# Side-chain swaps in an antibody against a bacterial cupin

The target was a bacterial cupin type-2 domain-containing protein: MAHDDVPVVTRAGEEDRSTGQSGGAIRISGVSIQHTPATKLWFGQVSNSPGYRSFPHHHGEAETGGYVLRGKGRIYFGEGYRQWLDMSEGDWVFVPPFMPHVEANMSTTDDLVWLTARTPENIVVNLDDVDDDTLEGYARA

The starting binder was an antibody Fv: VH: EVQLVESGGGLVQPGGSLRLSCAASGFPFRPRRMNWVRQAPGKGLEWVSWISYDSEYIYYADSVKGRFTISRDNAKNSLSLQMNSLRDEDTAVYYCARNINQEDFNDMDVWGQGTTVTVSS VL: DIQMTQSPSSVSASVGDRVTITCRASQGIGRSLAWYQQKPGKAPKFLIYAASRLQSGVPSRFSGSGSGTDFTLTISSLQPEDFATYYCLQTKSDPYTFGGGTKVEIK

Structure prediction before any mutation:
Amino acid sequence: MAHDDVPVVTRAGEEDRSTGQSGGAIRISGVSIQHTPATKLWFGQVSNSPGYRSFPHHHGEAETGGYVLRGKGRIYFGEGYRQWLDMSEGDWVFVPPFMPHVEANMSTTDDLVWLTARTPENIVVNLDDVDDDTLEGYARA
Amino acid sequence: EVQLVESGGGLVQPGGSLRLSCAASGFPFRPRRMNWVRQAPGKGLEWVSWISYDSEYIYYADSVKGRFTISRDNAKNSLSLQMNSLRDEDTAVYYCARNINQEDFNDMDVWGQGTTVTVSS
Amino acid sequence: DIQMTQSPSSVSASVGDRVTITCRASQGIGRSLAWYQQKPGKAPKFLIYAASRLQSGVPSRFSGSGSGTDFTLTISSLQPEDFATYYCLQTKSDPYTFGGGTKVEIK
Repeated sequence: MAHDDVPVVTRAGEEDRSTGQSGGAIRISGVSIQHTPATKLWFGQVSNSPGYRSFPHHHGEAETGGYVLRGKGRIYFGEGYRQWLDMSEGDWVFVPPFMPHVEANMSTTDDLVWLTARTPENIVVNLDDVDDDTLEGYARA
Repeated sequence: EVQLVESGGGLVQPGGSLRLSCAASGFPFRPRRMNWVRQAPGKGLEWVSWISYDSEYIYYADSVKGRFTISRDNAKNSLSLQMNSLRDEDTAVYYCARNINQEDFNDMDVWGQGTTVTVSS
Repeated sequence: DIQMTQSPSSVSASVGDRVTITCRASQGIGRSLAWYQQKPGKAPKFLIYAASRLQSGVPSRFSGSGSGTDFTLTISSLQPEDFATYYCLQTKSDPYTFGGGTKVEIK
């Protein structure tokens, strides 16, 4: 069988941290193919330091859902990344398949912390970078 | 076309130094973790080192720690391996390899053709 | 360090045969296991990641399975172009470690 017949609990503090970490983003995995029986779901927590932004990217066929636990973020998208939507504590976020975007912590002093889920797997396809000046309202810390 | 091209291999005496380079093209280089992997003649594969996109995190195999230095120049899309205090057992084909584009995994999806280092008196 | 024990070290088989290669980790690695194919004089070719997911362009006769410590690569119907040495790789923890390789020879 592809899955165990019983639920599994990943205890707080025992999340999988073996994934690559970048200087401005910490990702911990609570549910993934790596350390649970899951085969179609990734679910984890992302912490973005003040002034962090991602490279432009999309998630291939994967759909992404998010929930902001703390802080203020922005997702840039569309032609030239000229469109954007803010997200703050308590907000829910959806990013469709193949959608090029940049996420940013809009604070230069506070962390952005959010939960993310991605199906069917945690895919990242990096795209060419942009200048910070392209991103309306973004300030590097 | 995605390409990784290694250069800088050659013949060197024990105790000598050599610098390998890897030129990357056809993909966004900066966001990708990069690796060196080697293969001694007639032997299996041995991972040597990786470096994060911003050079903030770097790991080495114990067999090379303190003697080899991995580095990258994101402006030039290049990866380097400085090899000092070379030993006979460092003789190998050295491959440059990039990480798969999956944040949960660190497998290497694209490899160069390799450059040969021979350490011999 | 996580040791990867690969068996058999070599196998001779005929075109059309089913070939099974195993890889055992010295401790649990979940599904952080990849398979590579290497032909003489060439760089390794990436076949499988996450123990069972085929890389784009890999023929469907290749399959992988397993989790934890025991993993299998299967070639369902061996073809002449499958003559190569196969390596497993764990990337669960540093240092990354390869299995010792399995040489598949066409009889």

Numbering runs sequentially along each chain, without an antibody scheme. Antibody residues are marked heavy or light. Every structure and binding effect described here was predicted by computation, and none was measured.

The site consisted mostly of loops. Heavy CDR-H3 lay along target N122 to N126 and reached target R27 and W42, while heavy CDR-H1 and CDR-H2 met target F55. The light chain gathered around target I33 and Q34. Each mutant was compared with the parent sequence, meaning the best design up to that point.

1. Heavy N99T/I100P scored below the parent sequence. Neither CDR-H3 position held a steady target contact before or after. Elsewhere some contacts formed, but losses included the heavy N101 hydrogen bond to target N126 and the heavy R30 salt bridge to target D129. Proline restricts the backbone, so a change in loop shape may have contributed.

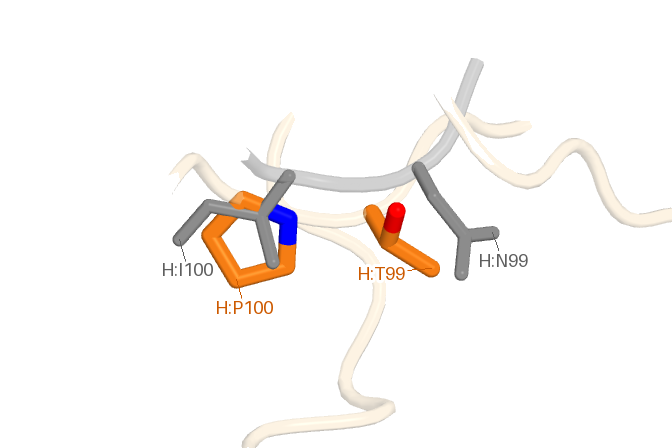
Heavy N99T/I100P, with old side chains gray and new ones orange; target residues, blue in close-ups, are too distant to appear. The close-ups each come from a single predicted structure, whose polar contacts are dashed; a bond that most other predictions lack is treated as absent in the text.

2. With heavy N101W/N106S, computed binding went down sharply. Heavy N101 had paired its backbone with target V124 and hydrogen-bonded to target N126, whereas heavy N106 only grazed the target. The mutant could not be placed reliably. Tryptophan may have been too bulky for the close backbone pairing, although the swaps were not separated.

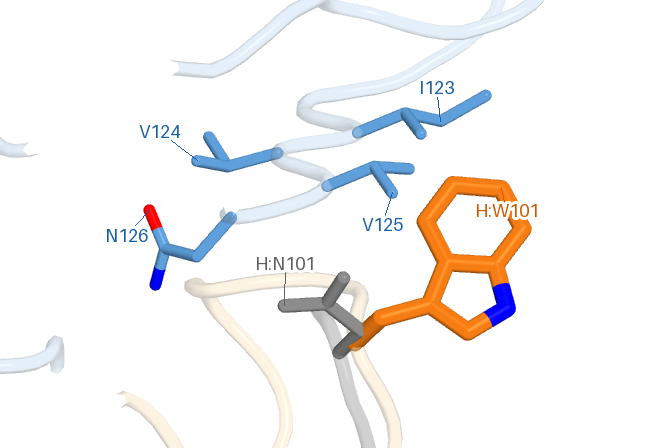
Heavy N101W beside target I123, V124, V125 and N126.

3. Heavy N101T/F105Y also scored far below the parent sequence, and its binding geometry was uncertain. Threonine put a branch next to the backbone that had paired with target V124. Tyrosine added a hydroxyl to a ring that had rested against target I33 and Q34. Either could have crowded CDR-H3.

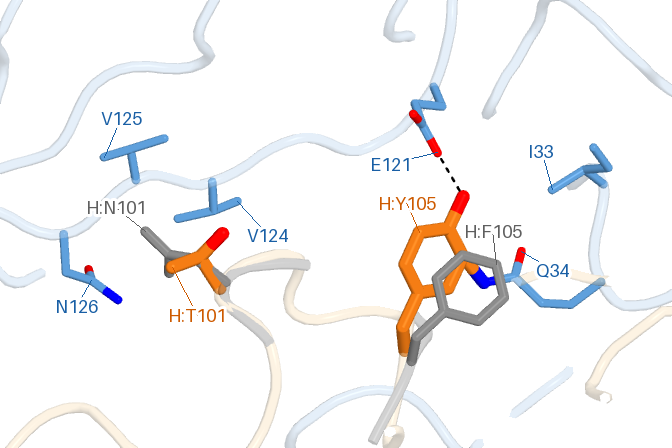
Heavy N101T/F105Y with target I33, Q34, V124 and N126.

4. Combining heavy P28Y with light R31N sent computed binding far down. Heavy P28 had touched target L127, and light R31, in CDR-L1, had hydrogen-bonded to the backbone of target I33 and T36. No dependable complex emerged. Asparagine may have lacked the reach of arginine, or tyrosine may have overfilled the space left by proline.

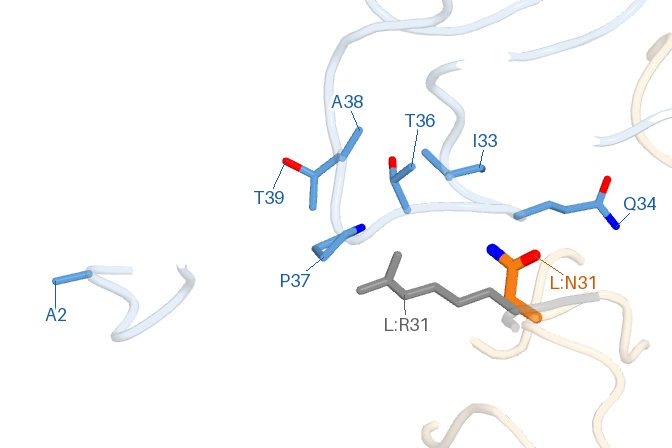
Light R31N near target I33, Q34, T36 and P37.

5. Heavy P28T/Q102S scored below the parent sequence. The original residues had lain against target L127 and I123, respectively. The mutant's contacts could not be assigned, but polar threonine and short serine plausibly offered less to those hydrophobic side chains.

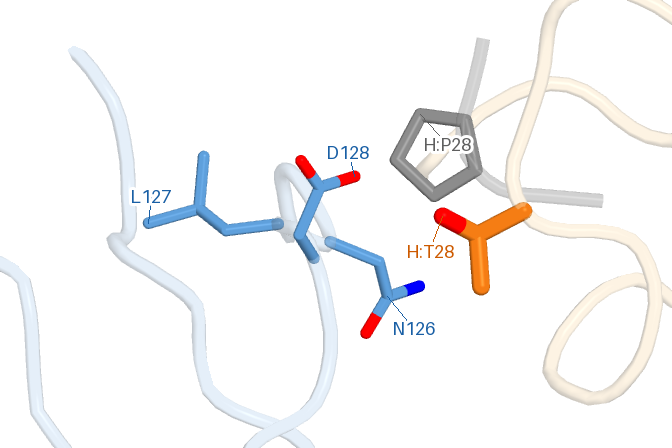
Heavy P28T beside target N126, L127 and D128.

6. Computed binding fell steeply for heavy D104Q with light R53Y. Heavy D104 had hydrogen-bonded to target Q34, W42 and N122. Light R53, in CDR-L2, had formed a salt bridge with target E121 and a hydrogen bond to the backbone of target T39. Both swaps removed a charge and altered shape, and no trustworthy structure showed which mattered.

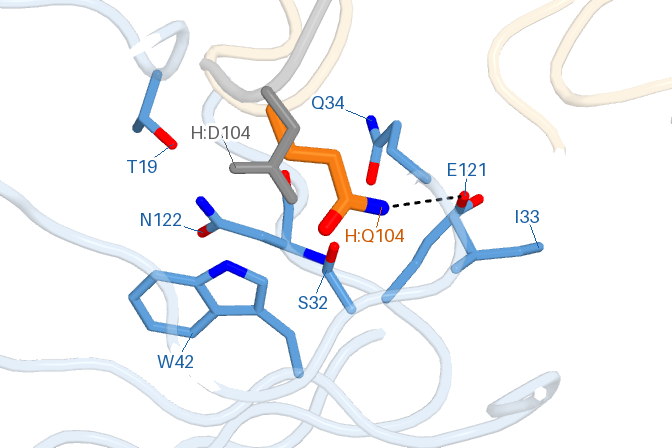
Heavy D104Q among target T19, Q34, W42 and N122.

7. Heavy R30K with light R53T scored about level with the parent sequence, which was retained. Heavy K30 still leaned on target F55 but lost the salt bridge to target D129, and light T53 made no lasting contact. The salt bridges of both arginines therefore appeared dispensable.

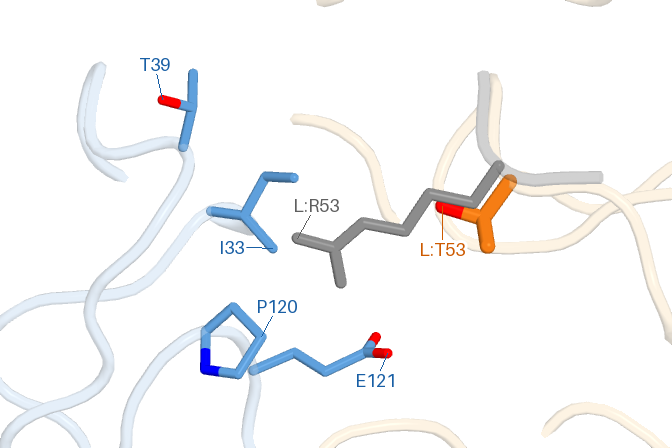
Light R53T with target I33, T39, P120 and E121.

8. Heavy R30W with light K92R scored far below the parent sequence. Heavy R30 had contacted target F55 and D129, and light K92, in CDR-L3, had paired with target D16. The mutant's placement was unresolved. Since mutant 7 tolerated losing the bridge to target D129, tryptophan's bulk, its lack of charge or the light-chain swap seemed likelier causes.

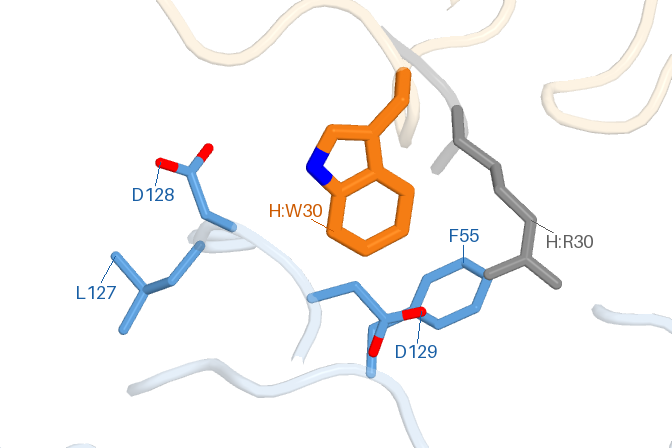
Heavy R30W near target F55, L127 and D129.

9. Computed binding went down with heavy P31V/R32L. Valine kept proline's contacts with target F55 and N126, and heavy position 32 had no steady partner either way. However, heavy R30 left target F55, and light R31 lost its hydrogen bonds to target I33 and T36 while gaining contact with target P37. Altering CDR-H1 may have shifted how the whole Fv sat.

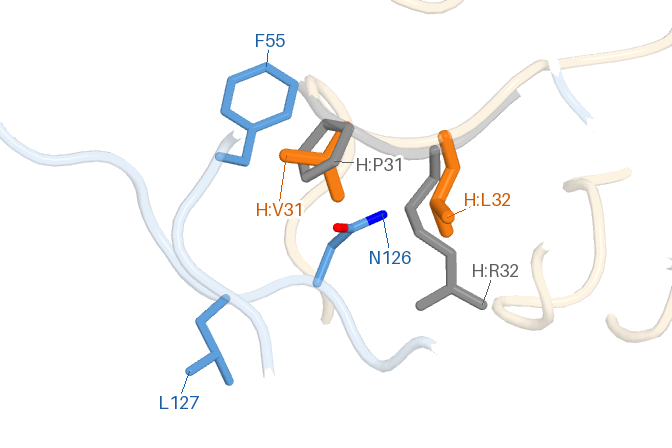
Heavy P31V/R32L with target F55, N126 and L127.

10. Heavy N101V with light R53H scored far lower and gave no reliable arrangement. Valine branches like threonine and cannot reproduce asparagine's side-chain hydrogen bond to target N126. Histidine lacks arginine's reach toward target E121, but mutant 7 had managed without that contact, so suspicion fell more on the heavy-chain swap.

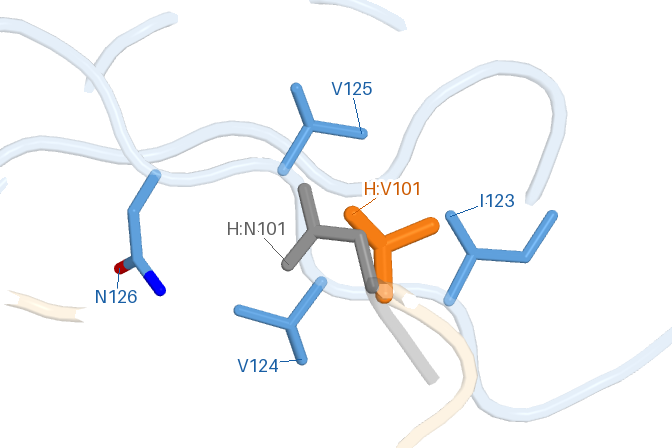
Heavy N101V alongside target I123 through N126.

11. Heavy P28I with light S32Y scored above the parent sequence and replaced it. Heavy I28 kept the contact with target L127, a suitable partner for an aliphatic side chain. Light S32 had only hydrogen-bonded to target Q34, whereas tyrosine spread over target D16, S18, T19 and Q34 and added a hydrogen bond to target D16. This wider coverage may have outweighed the loss of heavy D104's hydrogen bonds to target W42 and N122, though neither swap was tested alone.

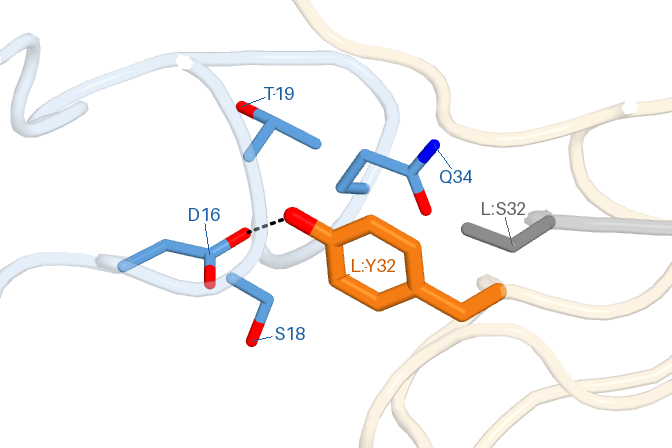
Light S32Y with target D16, S18, T19 and Q34.

12. For heavy F105V with light G30Y, computed binding went up, and both swaps were carried forward. Heavy V105 gave up phenylalanine's packing against target I33 and Q34, only brushing target T19 and Q34. Light G30 had scarcely reached target Q34, but tyrosine lay against target D16, Q34 and H35. The added ring may have compensated for the smaller heavy side chain and for the lost salt bridge between light K92 and target D16.

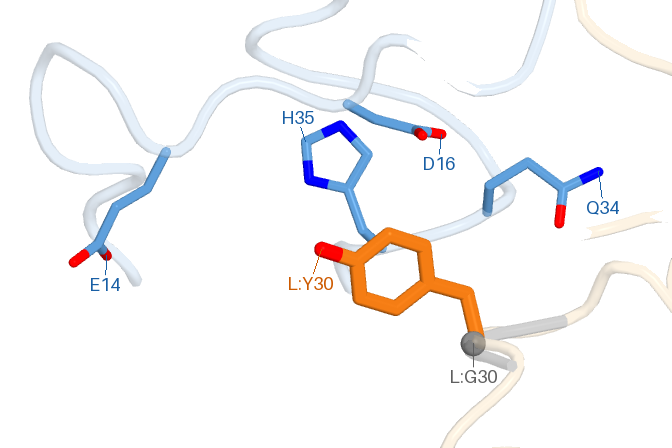
Light G30Y near target E14, D16, Q34 and H35.

13. Heavy R30K/N101D scored higher and became the parent sequence. Lysine again kept target F55 and released target D129. Heavy D101 preserved the backbone pairing with target V124, while its packing moved to target I123. Nearby, heavy Q102 and D104 gained hydrogen bonds to target E121 and N122, respectively. Aspartate closely matches asparagine in shape, which may explain why it fitted where tryptophan, threonine and valine apparently had not. The gain still belonged to the pair.

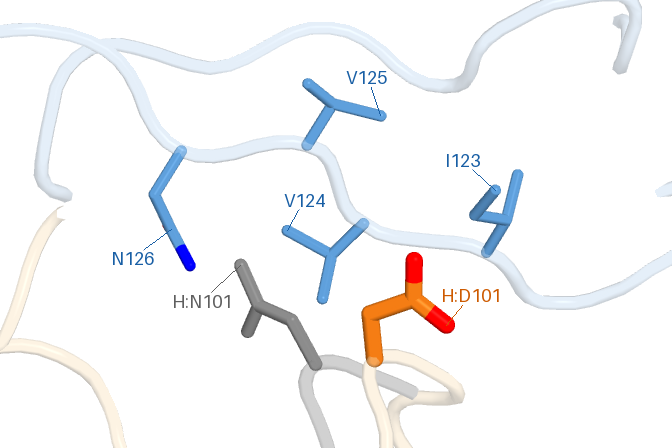
Heavy N101D beside target I123, V124, V125 and N126.

14. Heavy P31D/Y53R drove computed binding far down. Both original residues had packed against target F55, with heavy Y53 also touching target S22 from CDR-H2. The new contacts were uncertain, but charged side chains probably suited this aromatic patch poorly.

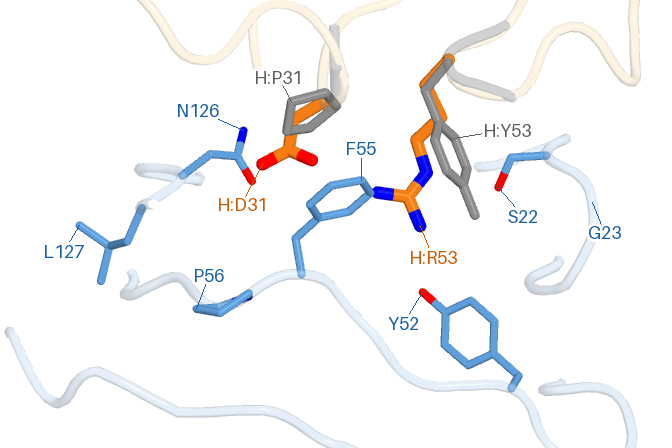
Heavy P31D/Y53R laid onto the earlier design's pose, with target S22, Y52, F55 and N126.

15. Heavy I28W/Y57H scored far below the parent sequence. Heavy I28 had spanned target N126, L127 and D128, but tryptophan retained only the first. Heavy Y57 had covered target S22 and G23, whereas histidine merely skimmed target Q21. Heavy D101 and D104 also lost packing against target I123 and W42, suggesting that the disturbance spread to CDR-H3.

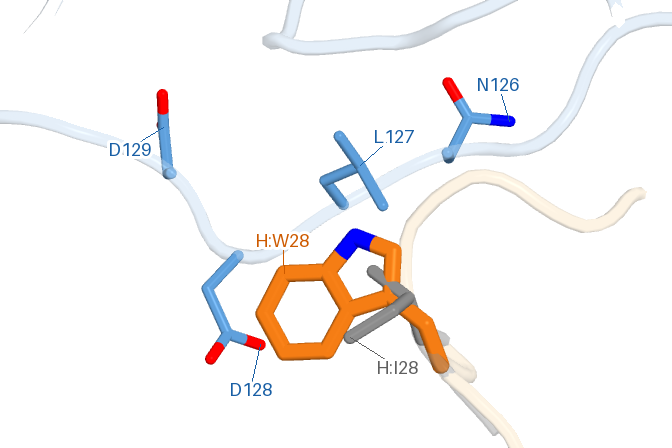
Heavy I28W near target N126, L127, D128 and D129.

The best design was mutant 13, which carried heavy P28I/R30K/N101D/F105V and light G30Y/S32Y. Its computed binding was far above that of the start, and its interface was predicted with confidence.

Its sequence was: VH: EVQLVESGGGLVQPGGSLRLSCAASGFIFKPRRMNWVRQAPGKGLEWVSWISYDSEYIYYADSVKGRFTISRDNAKNSLSLQMNSLRDEDTAVYYCARNIDQEDVNDMDVWGQGTTVTVSS VL: DIQMTQSPSSVSASVGDRVTITCRASQGIYRYLAWYQQKPGKAPKFLIYAASRLQSGVPSRFSGSGSGTDFTLTISSLQPEDFATYYCLQTKSDPYTFGGGTKVEIK

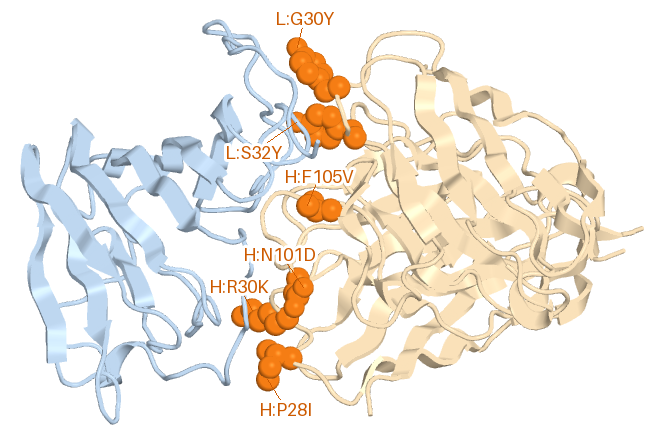
The final complex, with the target pale blue, the binder pale orange and side chains that differ from the start as orange spheres.

The predictions favored a CDR-H3 running closely along target E121 to V124. Heavy position 101 suited aspartate or asparagine, with its backbone paired to target V124. Heavy E103, never varied, formed salt bridges with target R27 and R118, while the short, acidic heavy D104 fitted against target W42 and N122.

Around that core, they favored tyrosines at light 30 and 32 over target D16, Q34 and H35, with light R31 reaching the backbone of target T36. Isoleucine suited heavy 28 beside target L127, valine sufficed at heavy 105, and heavy K30, P31 and Y53 covered target F55. Salt bridges to target D129 and E121 appeared optional.

Because swaps came in pairs, the features to avoid remained inferences: large aromatics at heavy 28 or 30, bulky or beta-branched residues at heavy 101, proline at heavy 100, and charges at heavy 31 and 53 facing target F55.